Scientist: The target is an Immunity protein 63 domain-containing protein from Mycobacteriaceae: MKSLLEFFLHYLDFLYLDPRYHVTDSTTSGDPTTNASLTLTGPLISLELTNDRGQFGFAIAPTALAESPDNWFRATLIRQYLDDYDETNVVSPDETVAWIRSNRDRIEQLFVEGEAEHSCEELINLAKALAIKYFGPPQG

The starting nanobody, our first template, is: QLQLVESGGGLVQAGGSLRLSCTASGSVNFQGWFRQGPGKEREFVAVIDGFFRGTYYVDSVKGRFTISRDNAKNTLYLQMNSLKSEDTAVYYCAAVDEDDLRKKYWGKGTRVTVSS

Here is the predicted structure of the unmutated complex.
């Protein structure tokens, strides 16, 4: 939790200083896949910052559909969807936040009422296609 | 170097359940299950994003299969419920390297046979 809070305070001011965004959840342990997390909820999007085994990551959901875990997407997937940026080119967590900061309006527009369900379907299909691509067929 | 060891396969009657396990010897990013039925190509079954809540399933298993991890044991699970004869396959655990998403690892497979 300490290192996650330090990262949050340093890099996520564009969200926690925005009065439309609220910290709505936090975890410190209980799920072996994450060590700590914070969730900010805005009017169109919700964002989860996670520290998993010392690695920071970002997931984004449309706020209206955030109760379903299927509608949470890694920020690098959304970047690939919007910018055709190949997520196998791994970047630092602070570069990922810089991209979110610069593209917040585009991300919110994916998830406006009337578009959010379609955008989720496209992101899910992209995630499935990438999973198949990354693993390829088994050898032998 | 990195090794994936699968277990939990076997013979089960239709409508039954099995739980597959896969233990990794080191750190991984994405992990997943693939399967290869008799005379068929390998197909995607389920994947879990190692950083986030992202789980993804092929449509034919959604609602019946659940992928999960125990990070303390570095073990991936596939809970398979309401098994059908078309689920008969060799099931492979797969993982993507933590630092290089183009580098992948495969287990030897565990056989699942669903009898009617």
């Amino acid at each position: 939790m300490k290192s996650l809070l330090e990262f949050f305070l340093h890099y996520l001011d564009f969200l926690y200083l925005d009065p439309r965004y609220h910290v709505t959840d936090s975890t410190t342990s209980g799920d072996p896949t994450t060590n700590a997390s914070l969730t900010l909820t805005g009017p169109l999007i919700s964002l989860e910052l996670t520290n998993d085994r010392g690695q920071f990551g970002f997931a984004i959901a449309p706020t209206a559909l955030a109760e379903s875990p299927d509608n949470w997407f890694r920020a690098t997937l959304i970047r690939q969807y919007l910018d055709d940026y190949d997520e196998t080119n791994v970047v630092s967590p602070d570069e990922t936040v810089a991209w979110i900061r610069s593209n917040r309006d585009r991300i919110e527009q994916l998830f406006v009422e009337g578009e959010a369900e379609h955008s989720c379907e496209e992101l899910i299909n992209l995630a499935k296609a990438l999973a198949i691509k990354y693993f390829g067929p088994p050898q032998g | 170097q990195l090794q994936l060891v699968e277990s939990g396969g076997g013979l089960v009657q239709a409508g039954g359940s099995l739980r597959l396990s896969c233990t990794a010897s080191g750190s991984v990013n994405f992990q997943g299950w693939f399967r290869q039925g008799p005379g068929k190509e390998r197909e995607f079954v389920a994947v879990i994003d190692g950083f986030f809540r992202g789980t993804y399933y092929v449509d034919s298993v959604k609602g019946r299969f659940t992928i999960s991890r125990d990070n303390a044991k570095n073990t991936l699970y596939l809970q398979m419920n309401s098994l059908k004869s078309e689920d008969t396959a060799v099931y492979y655990c797969a993982a993507v390297d933590e630092d290089d998403l183009r580098k992948k690892y495969w287990g030897k497979g565990t056989r699942v046979t669903v009898s009617s």

Every structure and binding outcome here comes from prediction, not measurement.

Is F30->D/Q31->M/R53->G something I'd regret ordering, binding-wise?

Colleague: Probably; predicted binding gets worse, so the template stays. Binder F30 lies against target R74, Y134 and F135, and binder R53 forms a salt bridge with target E48. Aspartate and glycine plausibly forfeit that packing and charge pairing, but the mutant has no reliable modelled pose to confirm it.

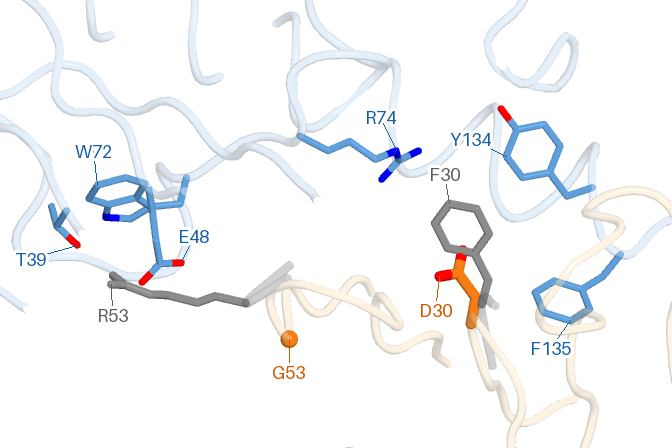
F30->D and R53->G near target E48, R74, Y134 and F135, with old side chains gray, new ones orange and target residues blue. Each close-up shows one of several predicted models, with close polar atoms joined by dashes; the discussion ignores those that don't recur across predictions.

Scientist: Does the D49->E/F51->M/E98->R mutant retain less affinity for the target than the template?

Colleague: No, it is predicted to hold more, and becomes the template. Binder E49 keeps the salt bridge to target R74. Where phenylalanine met only target Q55, the flexible M51 spreads across target T50, D52, Q55, F56 and G57. Binder R98 still hydrogen-bonds to Q55 and also reaches the backbone of target D52 and R53. The broader coverage probably helps, though no single change can take credit.

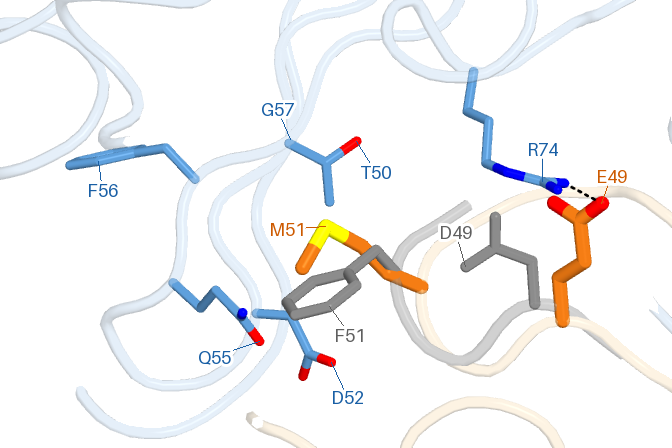
F51->M and D49->E beside target T50, D52, Q55, F56, G57 and R74.

Scientist: Does G54->N/D99->N bind the target less well than the template?

Colleague: No, it is expected to bind better, and both changes carry forward. Binder N54 hydrogen-bonds to the backbone of target W72, where glycine had no lasting contact. Binder N99 hydrogen-bonds to target Q55, which aspartate only grazed. These neutral amides, with added packing by binder F30 and F52, apparently outweigh losing the salt bridge to target E48.

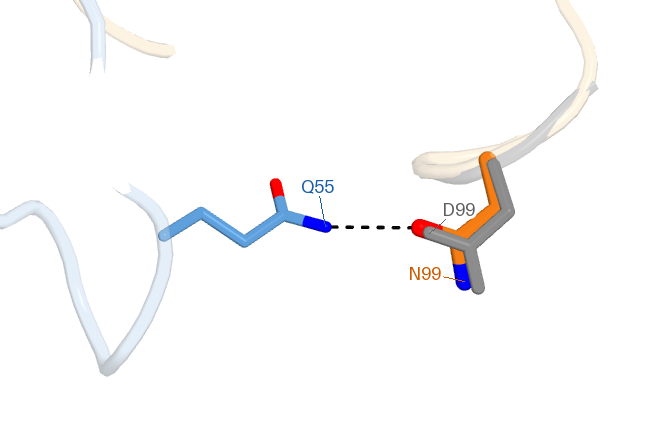
D99->N beside target Q55.

Scientist: How does Q31->W/F52->M/Y56->M alter the interaction between binder and target?

Colleague: The predicted interaction is greatly diminished, so the template stands. Binder F52 covers target T50, G57, F58, A59 and R74, whereas methionine misses T50 and R74. Binder M56 loses the tyrosine's contact with target A131, and W31 adds almost nothing. Flat rings may fill these surfaces better than slim chains.

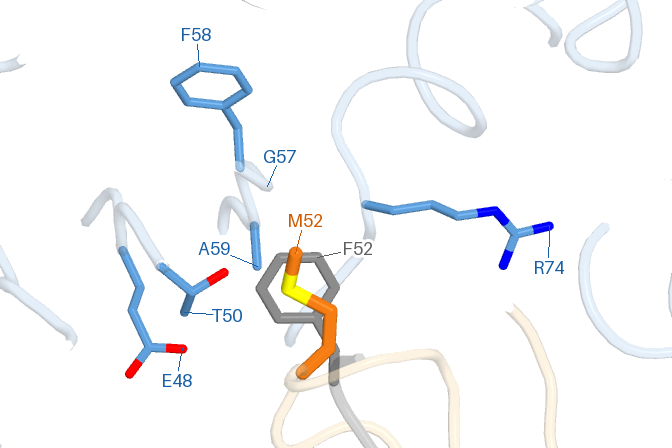
F52->M beside target T50, G57, F58, A59 and R74.

Scientist: Would I regret ordering F52->E/R98->Y?

Colleague: Probably; computed binding gets far worse, and the binder cannot be placed with confidence. Glutamate presumably suits the packing site of binder F52 poorly, since burying charge is costly, and tyrosine is unlikely to reproduce binder R98's hydrogen bonds to the target backbone.

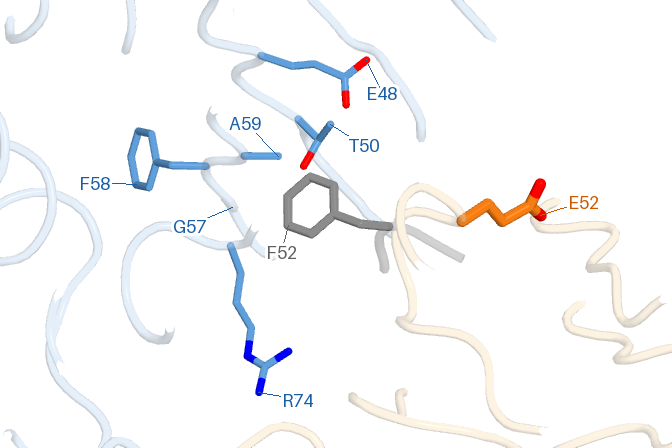
F52->E near target E48, T50, F58, A59 and R74.

Scientist: Does F30->Y/N99->D retain less affinity than the template?

Colleague: Yes, it is predicted to retain less. Binder Y30 still packs against target A131, Y134 and F135 and now hydrogen-bonds to R74, while binder D99 keeps the bond to target Q55. Binder R102 loses its packing against target T88, but the contacts don't clearly explain the decline.

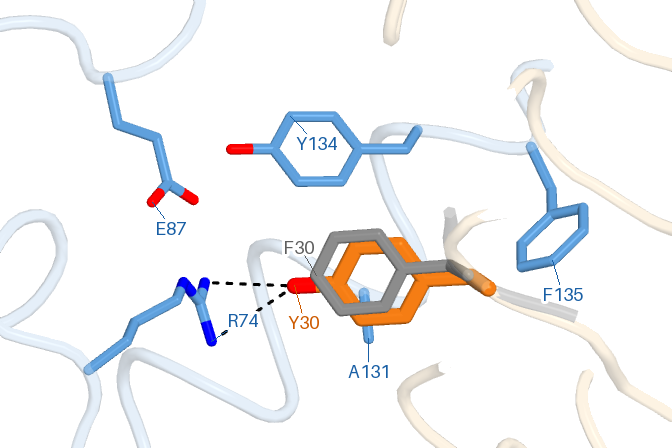
F30->Y among target R74, A131, Y134 and F135.

Scientist: Does E49->Q/N54->Y/R98->S bind less well than the template?

Colleague: Yes, far less well in the prediction, which yields no trustworthy pose. Glutamine lacks the charge that pairs binder E49 with target R74, and serine lacks binder R98's reach. Tyrosine might also disrupt binder N54's bond to target W72. Any of these could contribute.

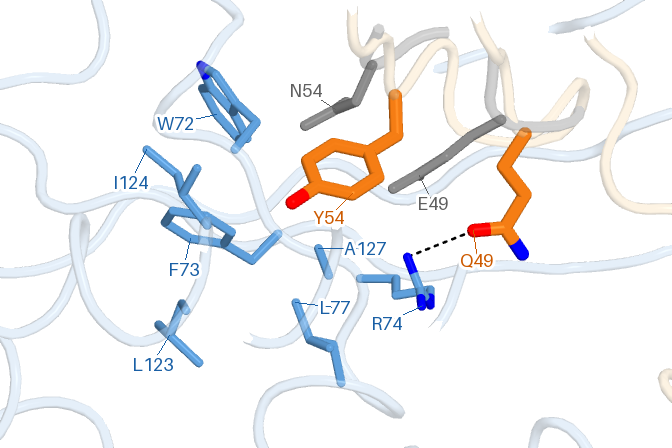
N54->Y and E49->Q near target W72, F73, R74 and I124.

Scientist: Tell me how F30->A/R98->N alters the interaction.

Colleague: It is sharply diminished in the model. Binder A30 reaches only target F135, giving up R74, A131 and Y134. Binder N98 merely brushes target Q55, without arginine's hydrogen bonds. Both replacements seem too short for their sites.

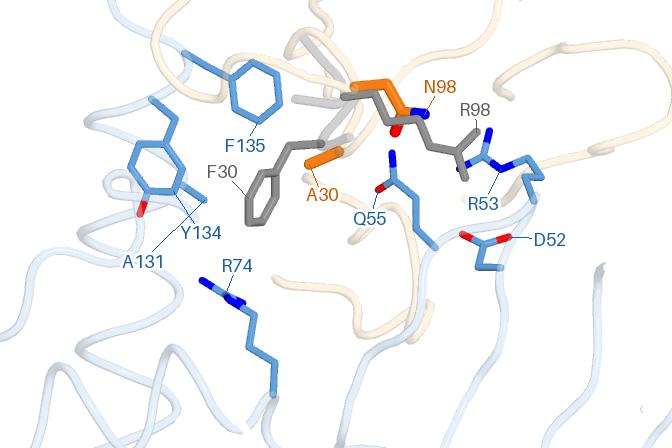
R98->N and F30->A near target D52, R53, Q55, Y134 and F135.

Scientist: Is F30->I/L101->T an order I'd regret?

Colleague: Probably; predicted binding is much worse. Binder I30 keeps target Y134 and F135 but misses R74 and A131, so being hydrophobic may not suffice. Binder L101 rests on target E87, T88 and Y134, a patch the smaller, polar threonine hardly reaches.

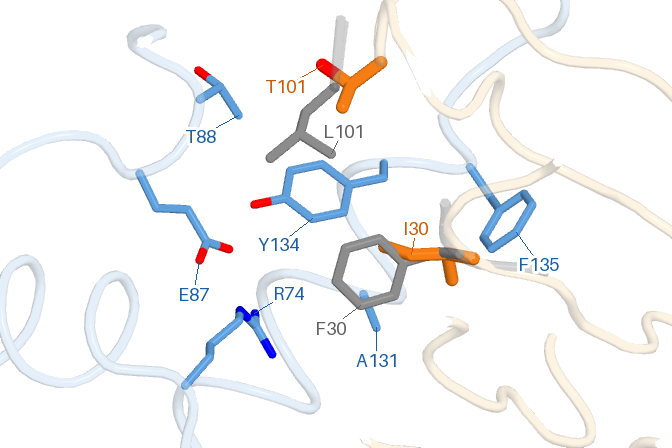
F30->I and L101->T near target R74, E87, T88, Y134 and F135.

Scientist: Does E49->R/L101->G/R102->D retain less affinity than the template?

Colleague: Yes, far less, as computed. Binder R49 finds a salt bridge with target E87, but puts positive charge beside target R74, likely repelling it. Binder G101 and D102 let go of target T88. The pose shifts, and binder F30 leaves target A131, Y134 and F135.

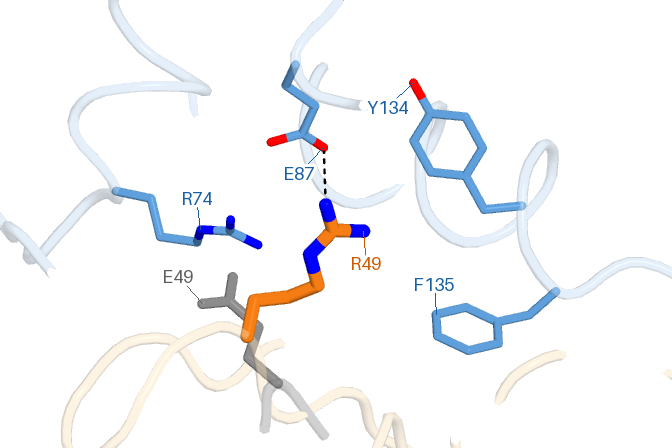
E49->R beside target R74 and E87.

Scientist: Does Q31->G/F52->M bind less well than the template?

Colleague: Yes, modelled binding is far weaker. Binder M52 loses target T50, while position 31 only skims target F135 with either residue. Binder F30 also comes away from target A131, Y134 and F135, perhaps because the neighbouring glycine loosens its loop.

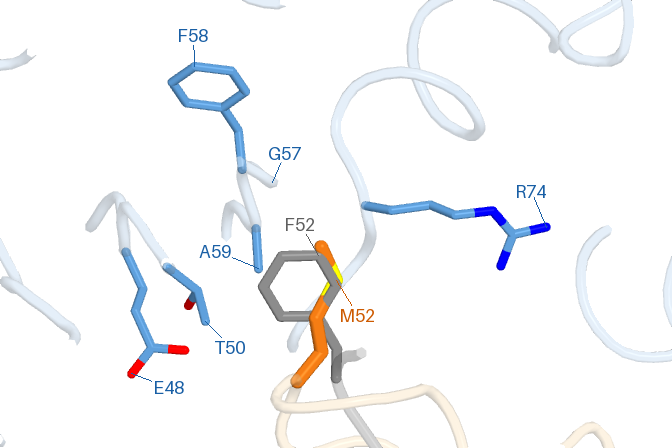
F52->M with target T50, G57, F58, A59 and R74.

Scientist: How does R98->K/N99->Q/K104->I alter the interaction?

Colleague: It is predicted to be much diminished. Binder K98 keeps the charge and the bond to target Q55, but loses the backbone of target D52 and R53, suggesting that arginine's branched hydrogen-bonding tip matters. Binder Q99 loses Q55, and although binder I104 adds target Y134, binder W106 parts from target F135.

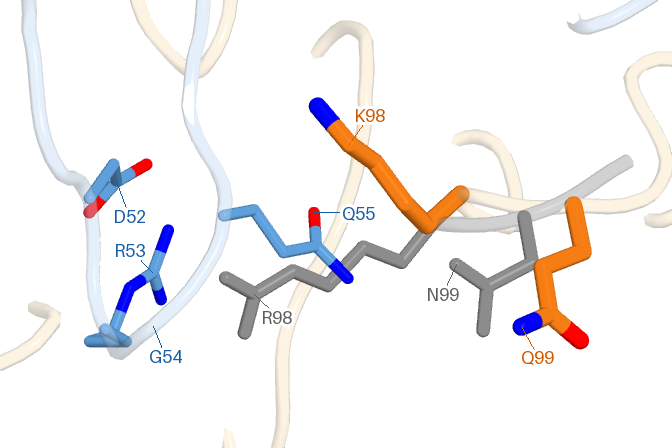
R98->K and N99->Q beside target D52, R53, G54 and Q55.

Scientist: Would I regret ordering F52->M/R102->W?

Colleague: Probably; expected binding drops steeply. Binder W102 packs against target T88, K133 and Y134 but lacks arginine's hydrogen bond to T88. The binder repositions, its M52 holding only target A59 and R74, and its M51 losing target T50 and Q55. Each mutant with M52 fares badly, though never with that change alone.

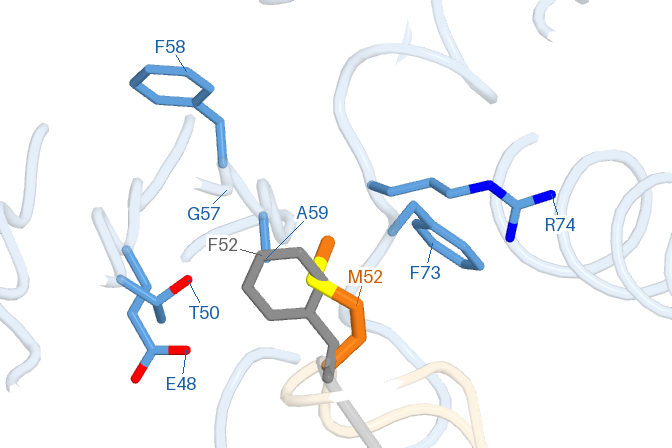
F52->M near target T50, G57, F58, A59 and R74.

Scientist: Does N54->R/A95->F/L101->R retain less affinity than the template?

Colleague: Yes, much less is predicted. Binder R54 bonds to the backbone of target D70 as well as W72, while binder F95 finds no stable partner. Binder R101 brings positive charge near target R74, and binder R98 loses its bond to target D52. Those costs may outweigh the new contacts.

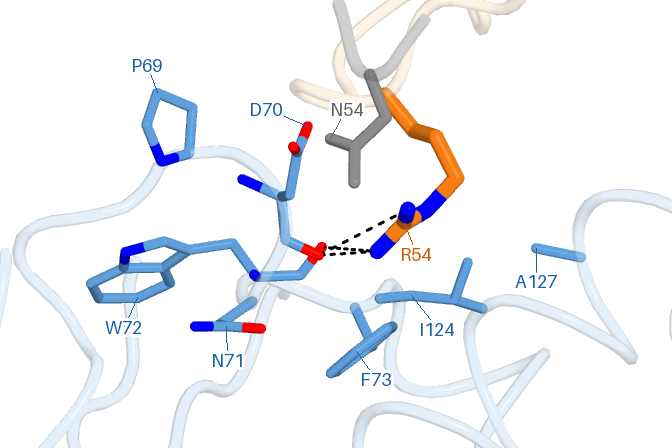
N54->R beside target D70, W72 and F73.

Scientist: Does V28->L/Y56->N bind less well than the template?

Colleague: Yes, far less well in the model. Binder Y56 lies along the target helix at A127, K128 and A131, whereas asparagine reaches only K128. Binder position 28 has little contact either way, so losing the ring is the likelier cause, though it isn't isolated.

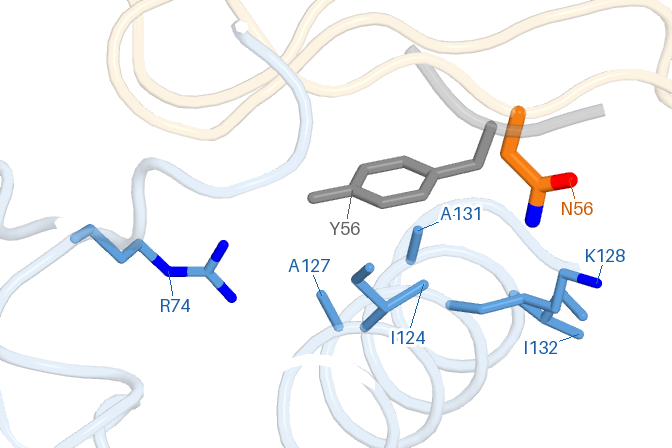
Y56->N beside target A127, K128 and A131.

Scientist: Which design comes out best overall?

Colleague: The template carrying D49->E/F51->M/G54->N/E98->R/D99->N, with none of the later changes. It is predicted to bind far better than the start, with moderate confidence in its interface: QLQLVESGGGLVQAGGSLRLSCTASGSVNFQGWFRQGPGKEREFVAVIEGMFRNTYYVDSVKGRFTISRDNAKNTLYLQMNSLKSEDTAVYYCAAVDRNDLRKKYWGKGTRVTVSS

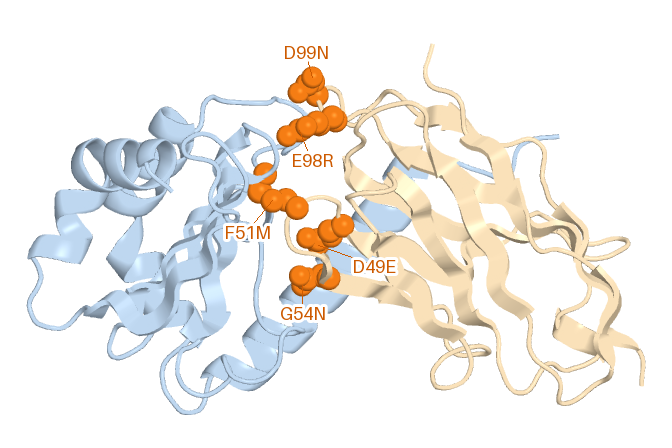
The final complex, with the target pale blue, the binder pale orange and side chains that differ from the start as orange spheres.

Scientist: What does this target want from a binder?

Colleague: The predictions favor broad packing: binder F30 against target A131, Y134 and F135, M51 and F52 across the target's strands, Y56 along its helix, and L101 beside its E87 and T88. Binder F34, V47, V96 and W106 help surround target F135.

They also favor an acid at binder 49 facing target R74, arginine at 98 reaching the backbone of target D52 and R53, asparagines at 54 and 99 for target W72 and Q55, and arginine at 102 for target T88.

They argue against replacing the binder's rings at 30, 52 and 56 with smaller or charged side chains, shortening 98 or 101, and placing positive charge near target R74. Because the changes come in groups, each single-position preference remains an inference.